# Mutating a nanobody against a SnoaL-like domain-containing protein

The target is a SnoaL-like domain-containing protein from Tulasnella sp. JGI-2019a.

Target sequence, possibly a single domain: MAQSLATQEIASLKSNLVTLEDVRGLAKDMENGNMKRVFEECIDENVEWTFSPPADGTLGKTHPLAGVYTSRDQVLNEALAPFHARFTERWLKFETMDIFFQPSQMNDPSEHHLTKATLQMKGSAVLKKNGQNWCTHSVYIMHFDNQTKKVVKIMAYHDTAAINQVFED

Starting nanobody, numbered sequentially along the chain: QVQLQESGGGLVQAGGSLRLSCAASAALSSLYVMGWYRQAPGKERAAAAAATYSGITYAADSVKGRFTISRDNAKNTVYLQMNSLKPEDTAVYYCAAEHILDPEENYWGQGTQVTVSS

Here is the predicted structure of the unmutated complex.
Amino acid sequence: MAQSLATQEIASLKSNLVTLEDVRGLAKDMENGNMKRVFEECIDENVEWTFSPPADGTLGKTHPLAGVYTSRDQVLNEALAPFHARFTERWLKFETMDIFFQPSQMNDPSEHHLTKATLQMKGSAVLKKNGQNWCTHSVYIMHFDNQTKKVVKIMAYHDTAAINQVFED
Amino acid sequence: QVQLQESGGGLVQAGGSLRLSCAASAALSSLYVMGWYRQAPGKERAAAAAATYSGITYAADSVKGRFTISRDNAKNTVYLQMNSLKPEDTAVYYCAAEHILDPEENYWGQGTQVTVSS
Repeated sequence: MAQSLATQEIASLKSNLVTLEDVRGLAKDMENGNMKRVFEECIDENVEWTFSPPADGTLGKTHPLAGVYTSRDQVLNEALAPFHARFTERWLKFETMDIFFQPSQMNDPSEHHLTKATLQMKGSAVLKKNGQNWCTHSVYIMHFDNQTKKVVKIMAYHDTAAINQVFED
Repeated sequence: QVQLQESGGGLVQAGGSLRLSCAASAALSSLYVMGWYRQAPGKERAAAAAATYSGITYAADSVKGRFTISRDNAKNTVYLQMNSLKPEDTAVYYCAAEHILDPEENYWGQGTQVTVSS
């Protein structure tokens, strides 16, 4: 009984794990502009979203997006919406450059509830202020909760000079 | 899905003030931009003023300095303070909003009449 229950628990944890195909699906939704589905179905309401560099241990704000946002609503309203308001497009056009997937390790209790992946993305759009093409390369380090399959933590690294260009007059 | 209800329109003499209100049936954090279009008799509907949830504002040149947008997030309401009103401000004012995630999801109110007499 106890051995059988432990075996069922391990099998259940493995069947719930976020897979590379789940991460590829997220990246494809970003590429296709399905951002409502990305945010509503893939991003946890209480996501911790950092635009690097963060405040503590940081050089201070080197670009207008920098900091830690502690909910989906906060990052959308305080960072992403003001940022995207500077472009003719509502969302960047994303291209997936690479995906680095780290499978959850079942024999490490501190790791079994999360799966980690990193998306290397190119984002492009047209600036409203001058009509010029703009692009950046970004790295999104993502932590997925294996029970909900939603992203609970994002650490975003961008070209800060490119971000500053968006906000310059 | 999201319903917008305007109020505060009416008749006012030139130089006077009015405050329009637009109450939304959803949290303002779910709306990317919210504001007013206006349509004068015989004219096309045109943007007057708008604001994002984060406080970035837009205003037509004809109303800059006279119209001010504010919000009360607890009441899901956006206000348009209209000062120094002119007869050419006479129009039906429509509250409009765009969904924060989907630019093709747009919501409109029924409109409120503003009439500015000389």

All structures and binding effects here come from a prediction model, and none is a laboratory measurement.

## I to N at position 56

Introducing I to N at position 56 is predicted to lower binding to the target. The binder's I56, in CDR2, has no consistent partner in the starting complex, and with asparagine there the nanobody cannot be placed reliably. No lost contact explains the drop. The starting design remains the parent sequence.

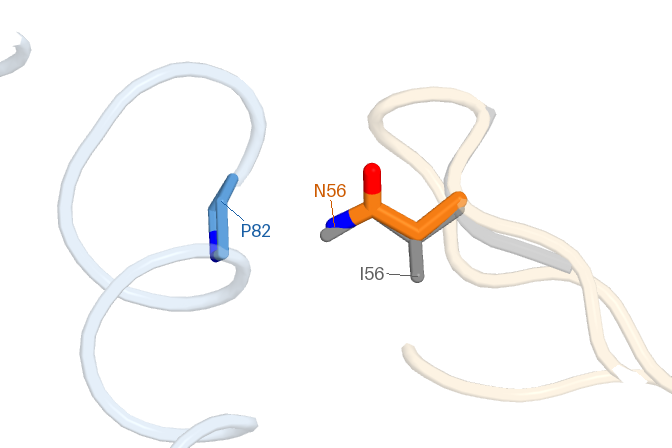
I to N at position 56, overlaid on the parent's pose, with the old side chain in gray, the new one in orange and target P82 in blue. Only one of the repeated predictions is pictured each time, with dashes for its possible hydrogen bonds; the text follows the consensus of the predictions, so the two can differ.

## L to M at position 101

It would seem that L to M at position 101 leaves predicted affinity far lower. The binder's L101, in CDR3, nestles among target K36, F39, E40, L76 and W91, and its backbone hydrogen bonds to W91. The methionine variant has no dependable binding mode and is dropped. Methionine is also hydrophobic, but longer and more flexible, so this pocket may need leucine's compact, branched shape.

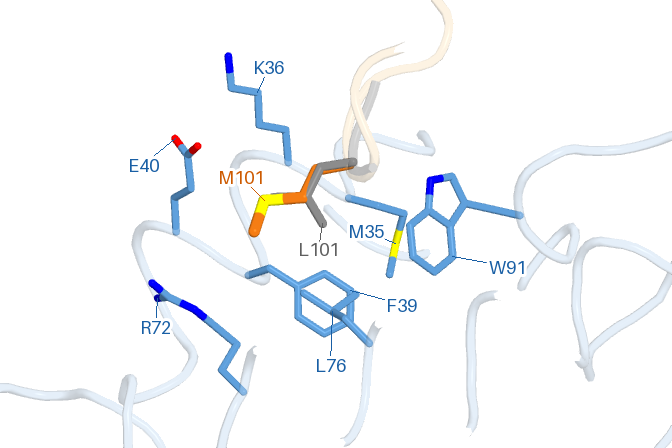
L to M at position 101, with target residues including K36, F39, L76 and W91.

## E to T at position 98 and E to D at position 105

With E to T at position 98 and E to D at position 105, modelled affinity sinks far below that of the parent sequence. Both CDR3 glutamates form salt bridges, E98 with target R90 and E105 with target K36. Threonine removes one charge, aspartate shortens the reach of the other, and the resulting complex is uncertain. Weaker charge pairing is a plausible cause, though either mutation could be responsible. Neither is kept.

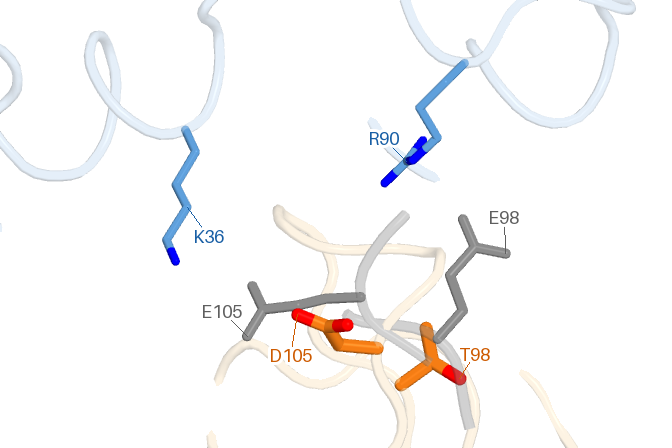
E to T at position 98 and E to D at position 105, with target K36 and R90.

## Y to F at position 58 and H to N at position 99

Introducing Y to F at position 58 and H to N at position 99 is expected to raise binding. In CDR2, Y58 has no stable contact, whereas F58, lacking the hydroxyl, lies against target R86, K128 and K129. The long hydrocarbon stems of arginine and lysine can make a good surface for an aromatic ring. In CDR3, N99 gives up the histidine's contact with target K36 but retains the backbone hydrogen bond to target R90.

The whole nanobody also moves. Its framework A47 now meets target K128, and its T52 meets target A81 and P82. In CDR1, S29 loses its hydrogen bond to target N77, and Y32 leaves target A81 and R90. The gain may come from this new seating, but it cannot be assigned to one mutation. Both enter the parent sequence.

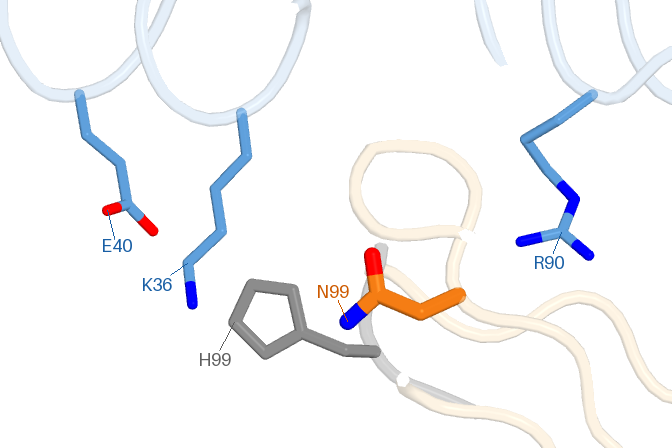
H to N at position 99, with target K36, E40 and R90.

## N to D at position 106

N to D at position 106 appears to leave computed affinity higher. In the parent sequence, this CDR3 asparagine hydrogen bonds to target R90. Aspartate has nearly the same shape but carries a negative charge, turning that contact into a salt bridge, which likely explains the improvement. The binder also gains packing between its P103 and target R90, and between its F58 and target A85. D106 is carried forward.

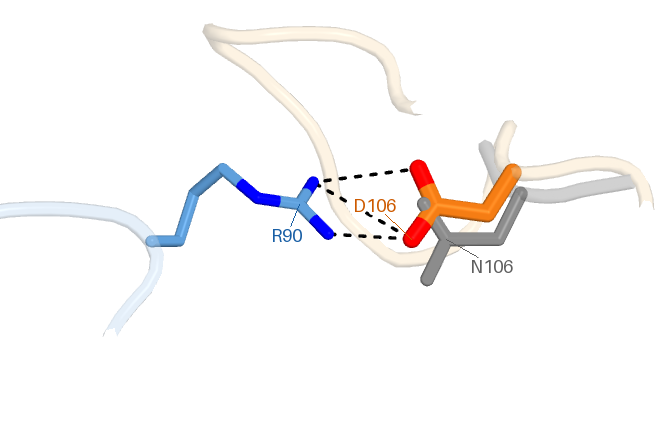
N to D at position 106, with target R90.

## I to L at position 56 and D to N at position 102

The variant with I to L at position 56 and D to N at position 102 falls below the parent sequence in predicted affinity. At binder position 56, both isoleucine and leucine rest on target P82. In CDR3, N102 still touches target K36 but cannot make the salt bridge that D102 does.

Binder F58 and D61 gain contacts with target K129, and binder I100 with target W91, while F58 loses target A85. The missing charge is the likeliest cost, although the pair does not isolate it. The parent sequence stays.

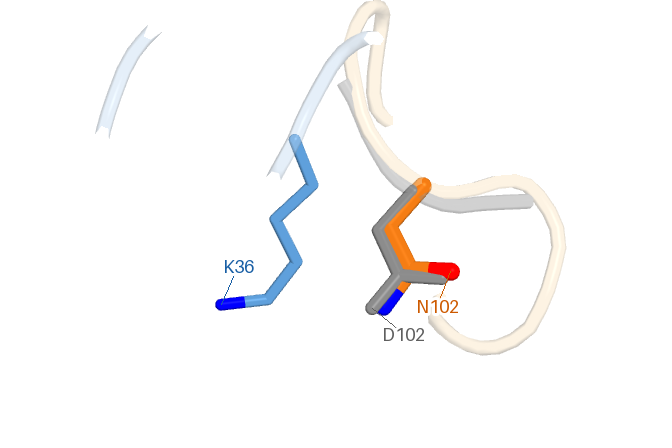
D to N at position 102, with target K36.

## S to G at position 30 and D to I at position 102

Introducing S to G at position 30 and D to I at position 102 lowers modelled binding. In CDR1, S30 hydrogen bonds to target N77, which glycine only grazes. Binder I102 stays against target K36 without the salt bridge, and binder F58 again loses target A85. Two variants that neutralize position 102 have now fared worse, suggesting that its charge matters, though each carries a second mutation. Neither change is kept.

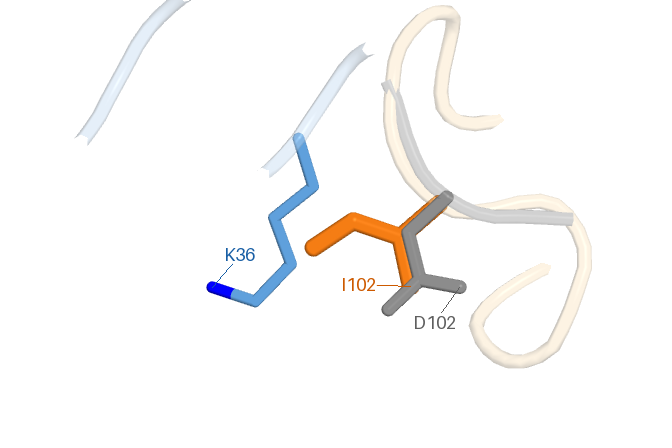
D to I at position 102, with target K36.

## N to A at position 99

It would seem that N to A at position 99 leaves predicted affinity much lower. The binder's N99 holds target R90 through a backbone hydrogen bond, which alanine could in principle also make, yet no convincing complex emerges. Perhaps the asparagine side chain helps shape CDR3, something its target contacts cannot show. N99 stays.

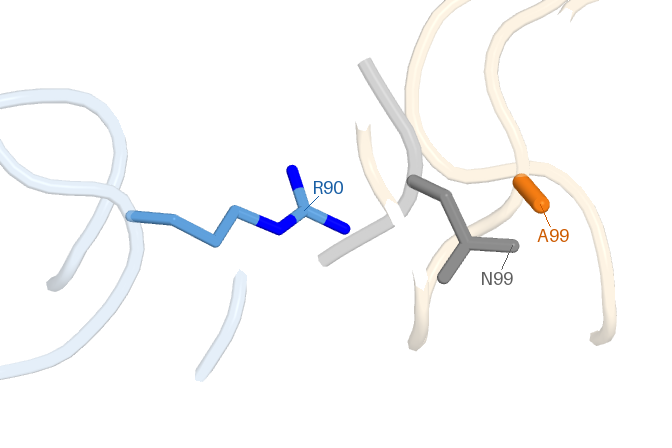
N to A at position 99, with target R90.

## N to T at position 99

With N to T at position 99, computed affinity sinks far below the parent's. Threonine preserves the backbone hydrogen bond to target R90, but binder V33 and F58 both lose touch with target A85. The local contact does not explain so large a drop. One possibility is that threonine, which branches close to the backbone, alters the loop and with it the fit elsewhere. The parent sequence is unchanged.

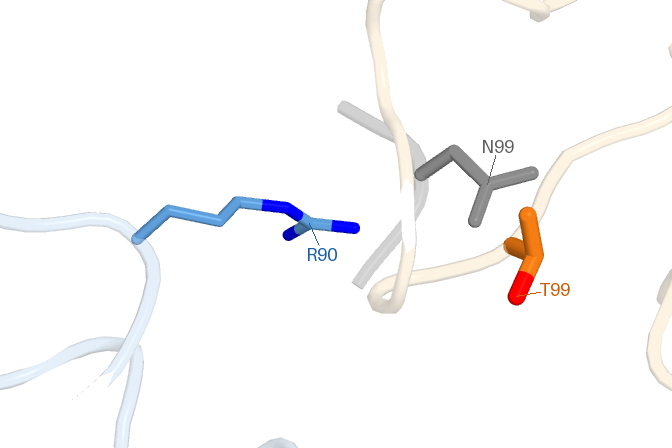
N to T at position 99, with target R90.

## I to N at position 56 in the current parent sequence

Introducing I to N at position 56 is now predicted to raise binding. Asparagine keeps the isoleucine's contact with target P82 and adds a hydrogen bond to target R86. Framework D61 also gains a backbone-to-backbone hydrogen bond with target K129. N56 joins the parent sequence.

This same mutation hurts the starting design, where position 56 has no steady partner. The shifted pose presumably puts the amide within reach of the arginine, so a rejected mutation can be worth retesting once a binder moves.

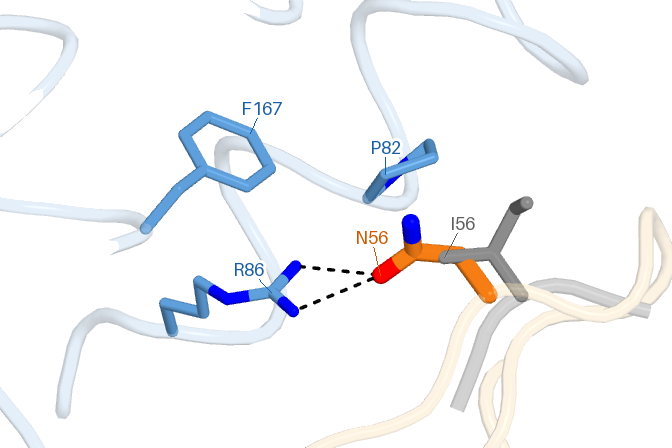
I to N at position 56, with target P82, R86 and F167.

## V to L at position 33 and F to V at position 58

Together, V to L at position 33 and F to V at position 58 seem to leave modelled affinity far lower. In CDR1, L33 touches target A85 just as valine does. Binder V58 contacts target A85 and R86 but no longer reaches target K128, which also loses its hydrogen bond from framework Y37. Valine may be too small to replace the ring, though the bulkier residue at 33 could contribute. Both are discarded.

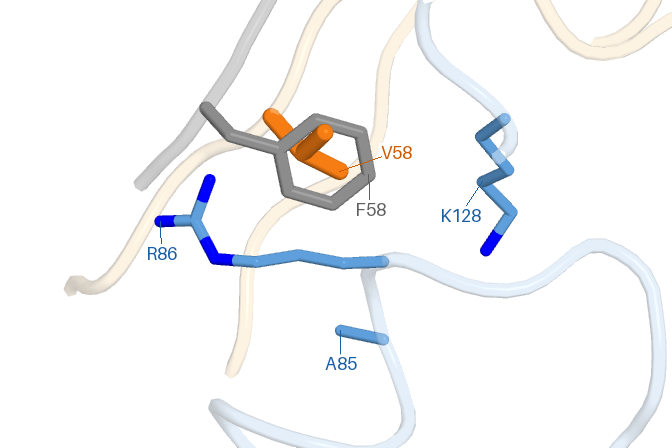
F to V at position 58, with target A85, R86 and K128.

## S to P at position 30 and Y to F at position 53

The variant with S to P at position 30 and Y to F at position 53 probably stays level with the parent sequence in predicted affinity. By this stage, S30 in CDR1 and Y53 in CDR2 only brush target N77, and their replacements do the same. There seems to be little interaction here to lose, and the parent sequence is retained.

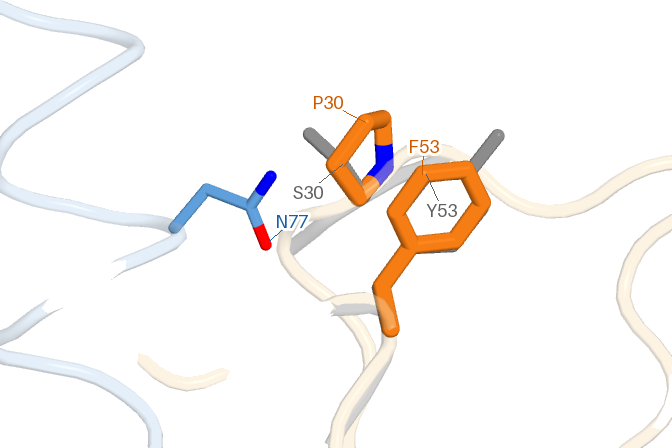
S to P at position 30 and Y to F at position 53, with target N77.

## S to G at position 54

Introducing S to G at position 54 is expected to leave binding essentially intact. In CDR2, S54 sits against target N77 and hydrogen bonds with it, while glycine makes no lasting contact. The contacts would suggest a loss, so they do not explain this result. Such hydrogen bonds may be worth little when water can replace them. The parent sequence keeps S54.

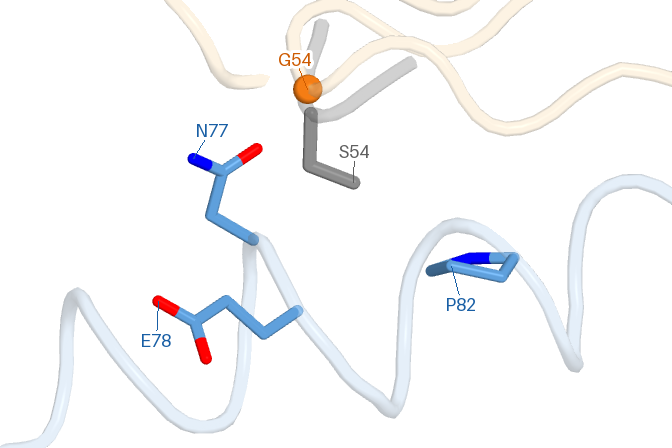
S to G at position 54, with target N77, E78 and P82.

## L to E at position 101

It would seem that L to E at position 101 leaves computed affinity far lower. The parent's leucine fills a largely hydrophobic pocket formed by target M35, K36, F39, L76 and W91. Glutamate finds no stable partner, and the nanobody changes position. Burying a carboxylate is costly, and the nearby lysine apparently does not compensate. Taken with the methionine result, this suggests that the pocket selects for both shape and nonpolar character. L101 stays.

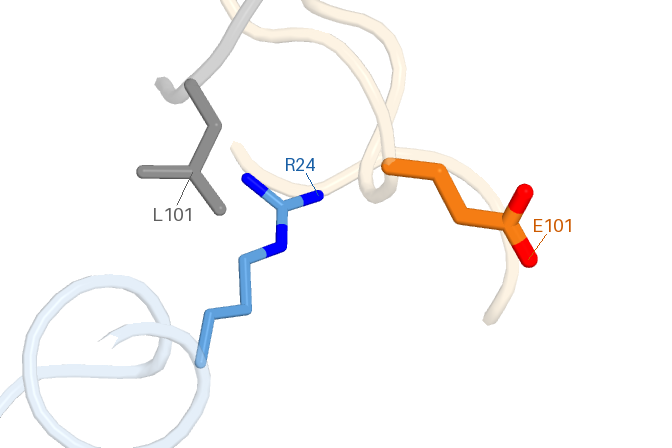
L to E at position 101, with the parent overlaid on the variant's pose and target R24 drawn.

## I to D at position 100

With I to D at position 100, predicted affinity drops far below that of the parent sequence. This CDR3 isoleucine lies against target L76, A81 and W91, and the aspartate variant yields no trustworthy placement. A short, charged side chain probably sacrifices that nonpolar packing while paying to shed its water. I100 is kept.

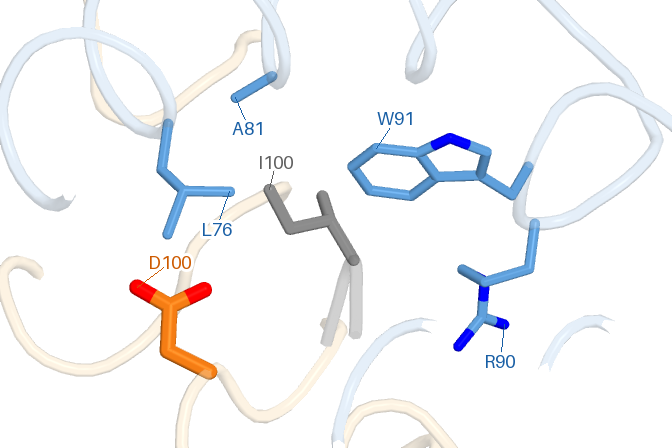
I to D at position 100, overlaid on the parent's pose, with target L76, A81, R90 and W91.

## V to F at position 33 and F to P at position 58

Introducing V to F at position 33 and F to P at position 58 is predicted to lower binding sharply. Binder F33 still touches target A85, but P58 contacts target D169 in place of R86 and K128. Binder Y37 loses its hydrogen bond to target K128, and binder N56 loses both target P82 and R86.

New packing by binder S30 on target N77, and by binder T57 on target A85 and R86, does not rescue the variant. Proline removes the aromatic ring and may distort the strand, though its effect cannot be separated from that of F33. Neither is adopted.

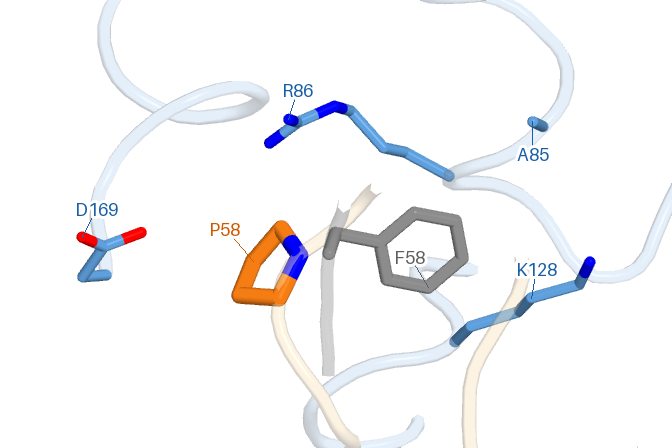
F to P at position 58, with target A85, R86, K128 and D169.

## T to Y at position 57

T to Y at position 57 appears to leave modelled affinity about where it was. This CDR2 residue hydrogen bonds to target R86 through its backbone, and tyrosine does likewise. Neither side chain engages the target, which probably explains why a much larger one is tolerated. The parent sequence keeps T57.

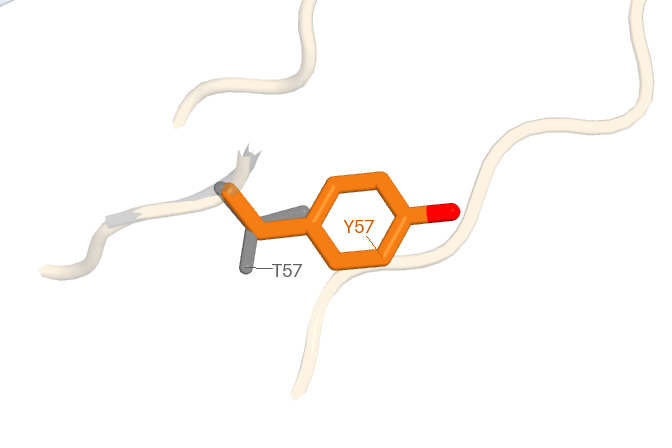
T to Y at position 57, with no target residue near enough to be drawn.

## N to I at position 56 and F to Y at position 58

With N to I at position 56 and F to Y at position 58, expected affinity sinks far below the parent's. Both mutations restore starting residues. Binder I56 still rests on target P82 but cannot hydrogen bond to target R86, while Y58 keeps the ring's contacts with target R86 and K128. Binder V33 loses target A85, and binder D61 loses its backbone bond to target K129.

Undoing the gain at position 56 presumably explains part of the drop. Its size hints that the tyrosine hydroxyl is also unwelcome, although the contacts at position 58 do not show why. Neither reversion is kept.

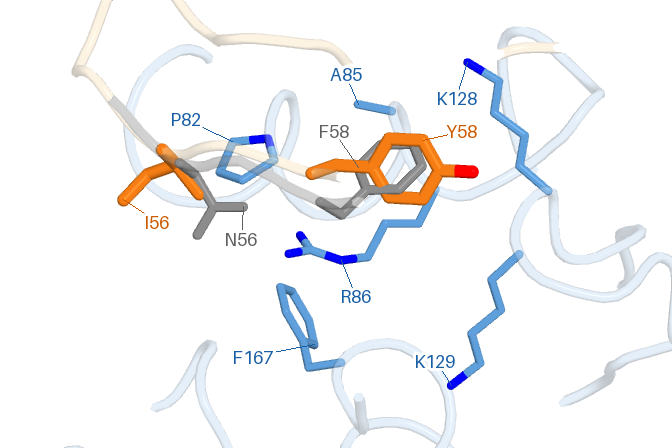
N to I at position 56 and F to Y at position 58, with target residues including P82, R86, K128 and K129.

## The final design and what the target wants

The best design carries I to N at position 56, Y to F at position 58, H to N at position 99 and N to D at position 106. It is predicted to bind far better than the starting nanobody, with a confidently modelled interface.

Final sequence: QVQLQESGGGLVQAGGSLRLSCAASAALSSLYVMGWYRQAPGKERAAAAAATYSGNTFAADSVKGRFTISRDNAKNTVYLQMNSLKPEDTAVYYCAAENILDPEEDYWGQGTQVTVSS

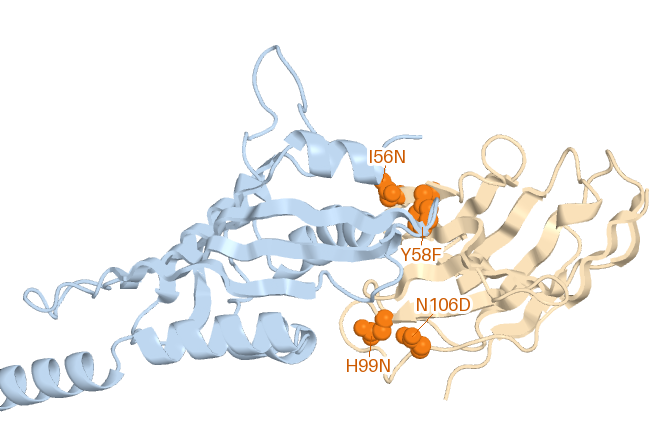
The whole final complex, with the target in pale blue, the binder in pale orange and side chains that differ from the start as orange spheres.

The predictions favor a CDR3 with a hydrophobic center and acidic flanks. Binder I100 and L101 supply branched, nonpolar side chains to the target patch around F39, L76 and W91. Binder E98 and D106 pair with target R90, and binder D102 with target K36. At binder position 99, asparagine is strongly preferred over alanine or threonine, even though the contact runs through the backbone.

In CDR2, they favor phenylalanine at 58, against target R86 and K128, and asparagine at 56, which in this pose touches target P82 and hydrogen bonds to R86. Framework Y37, A47 and D61 extend that surface along the target's K128 and K129 loop. Binder positions 30, 53, 54 and 57 tolerate the substitutions tried, without benefit.

The predictions argue against acidic residues at binder positions 100 and 101, and against even methionine at 101. With less certainty, because those mutations come in pairs, they also disfavor neutralizing E98 or D102 and replacing F58 with valine, proline or tyrosine.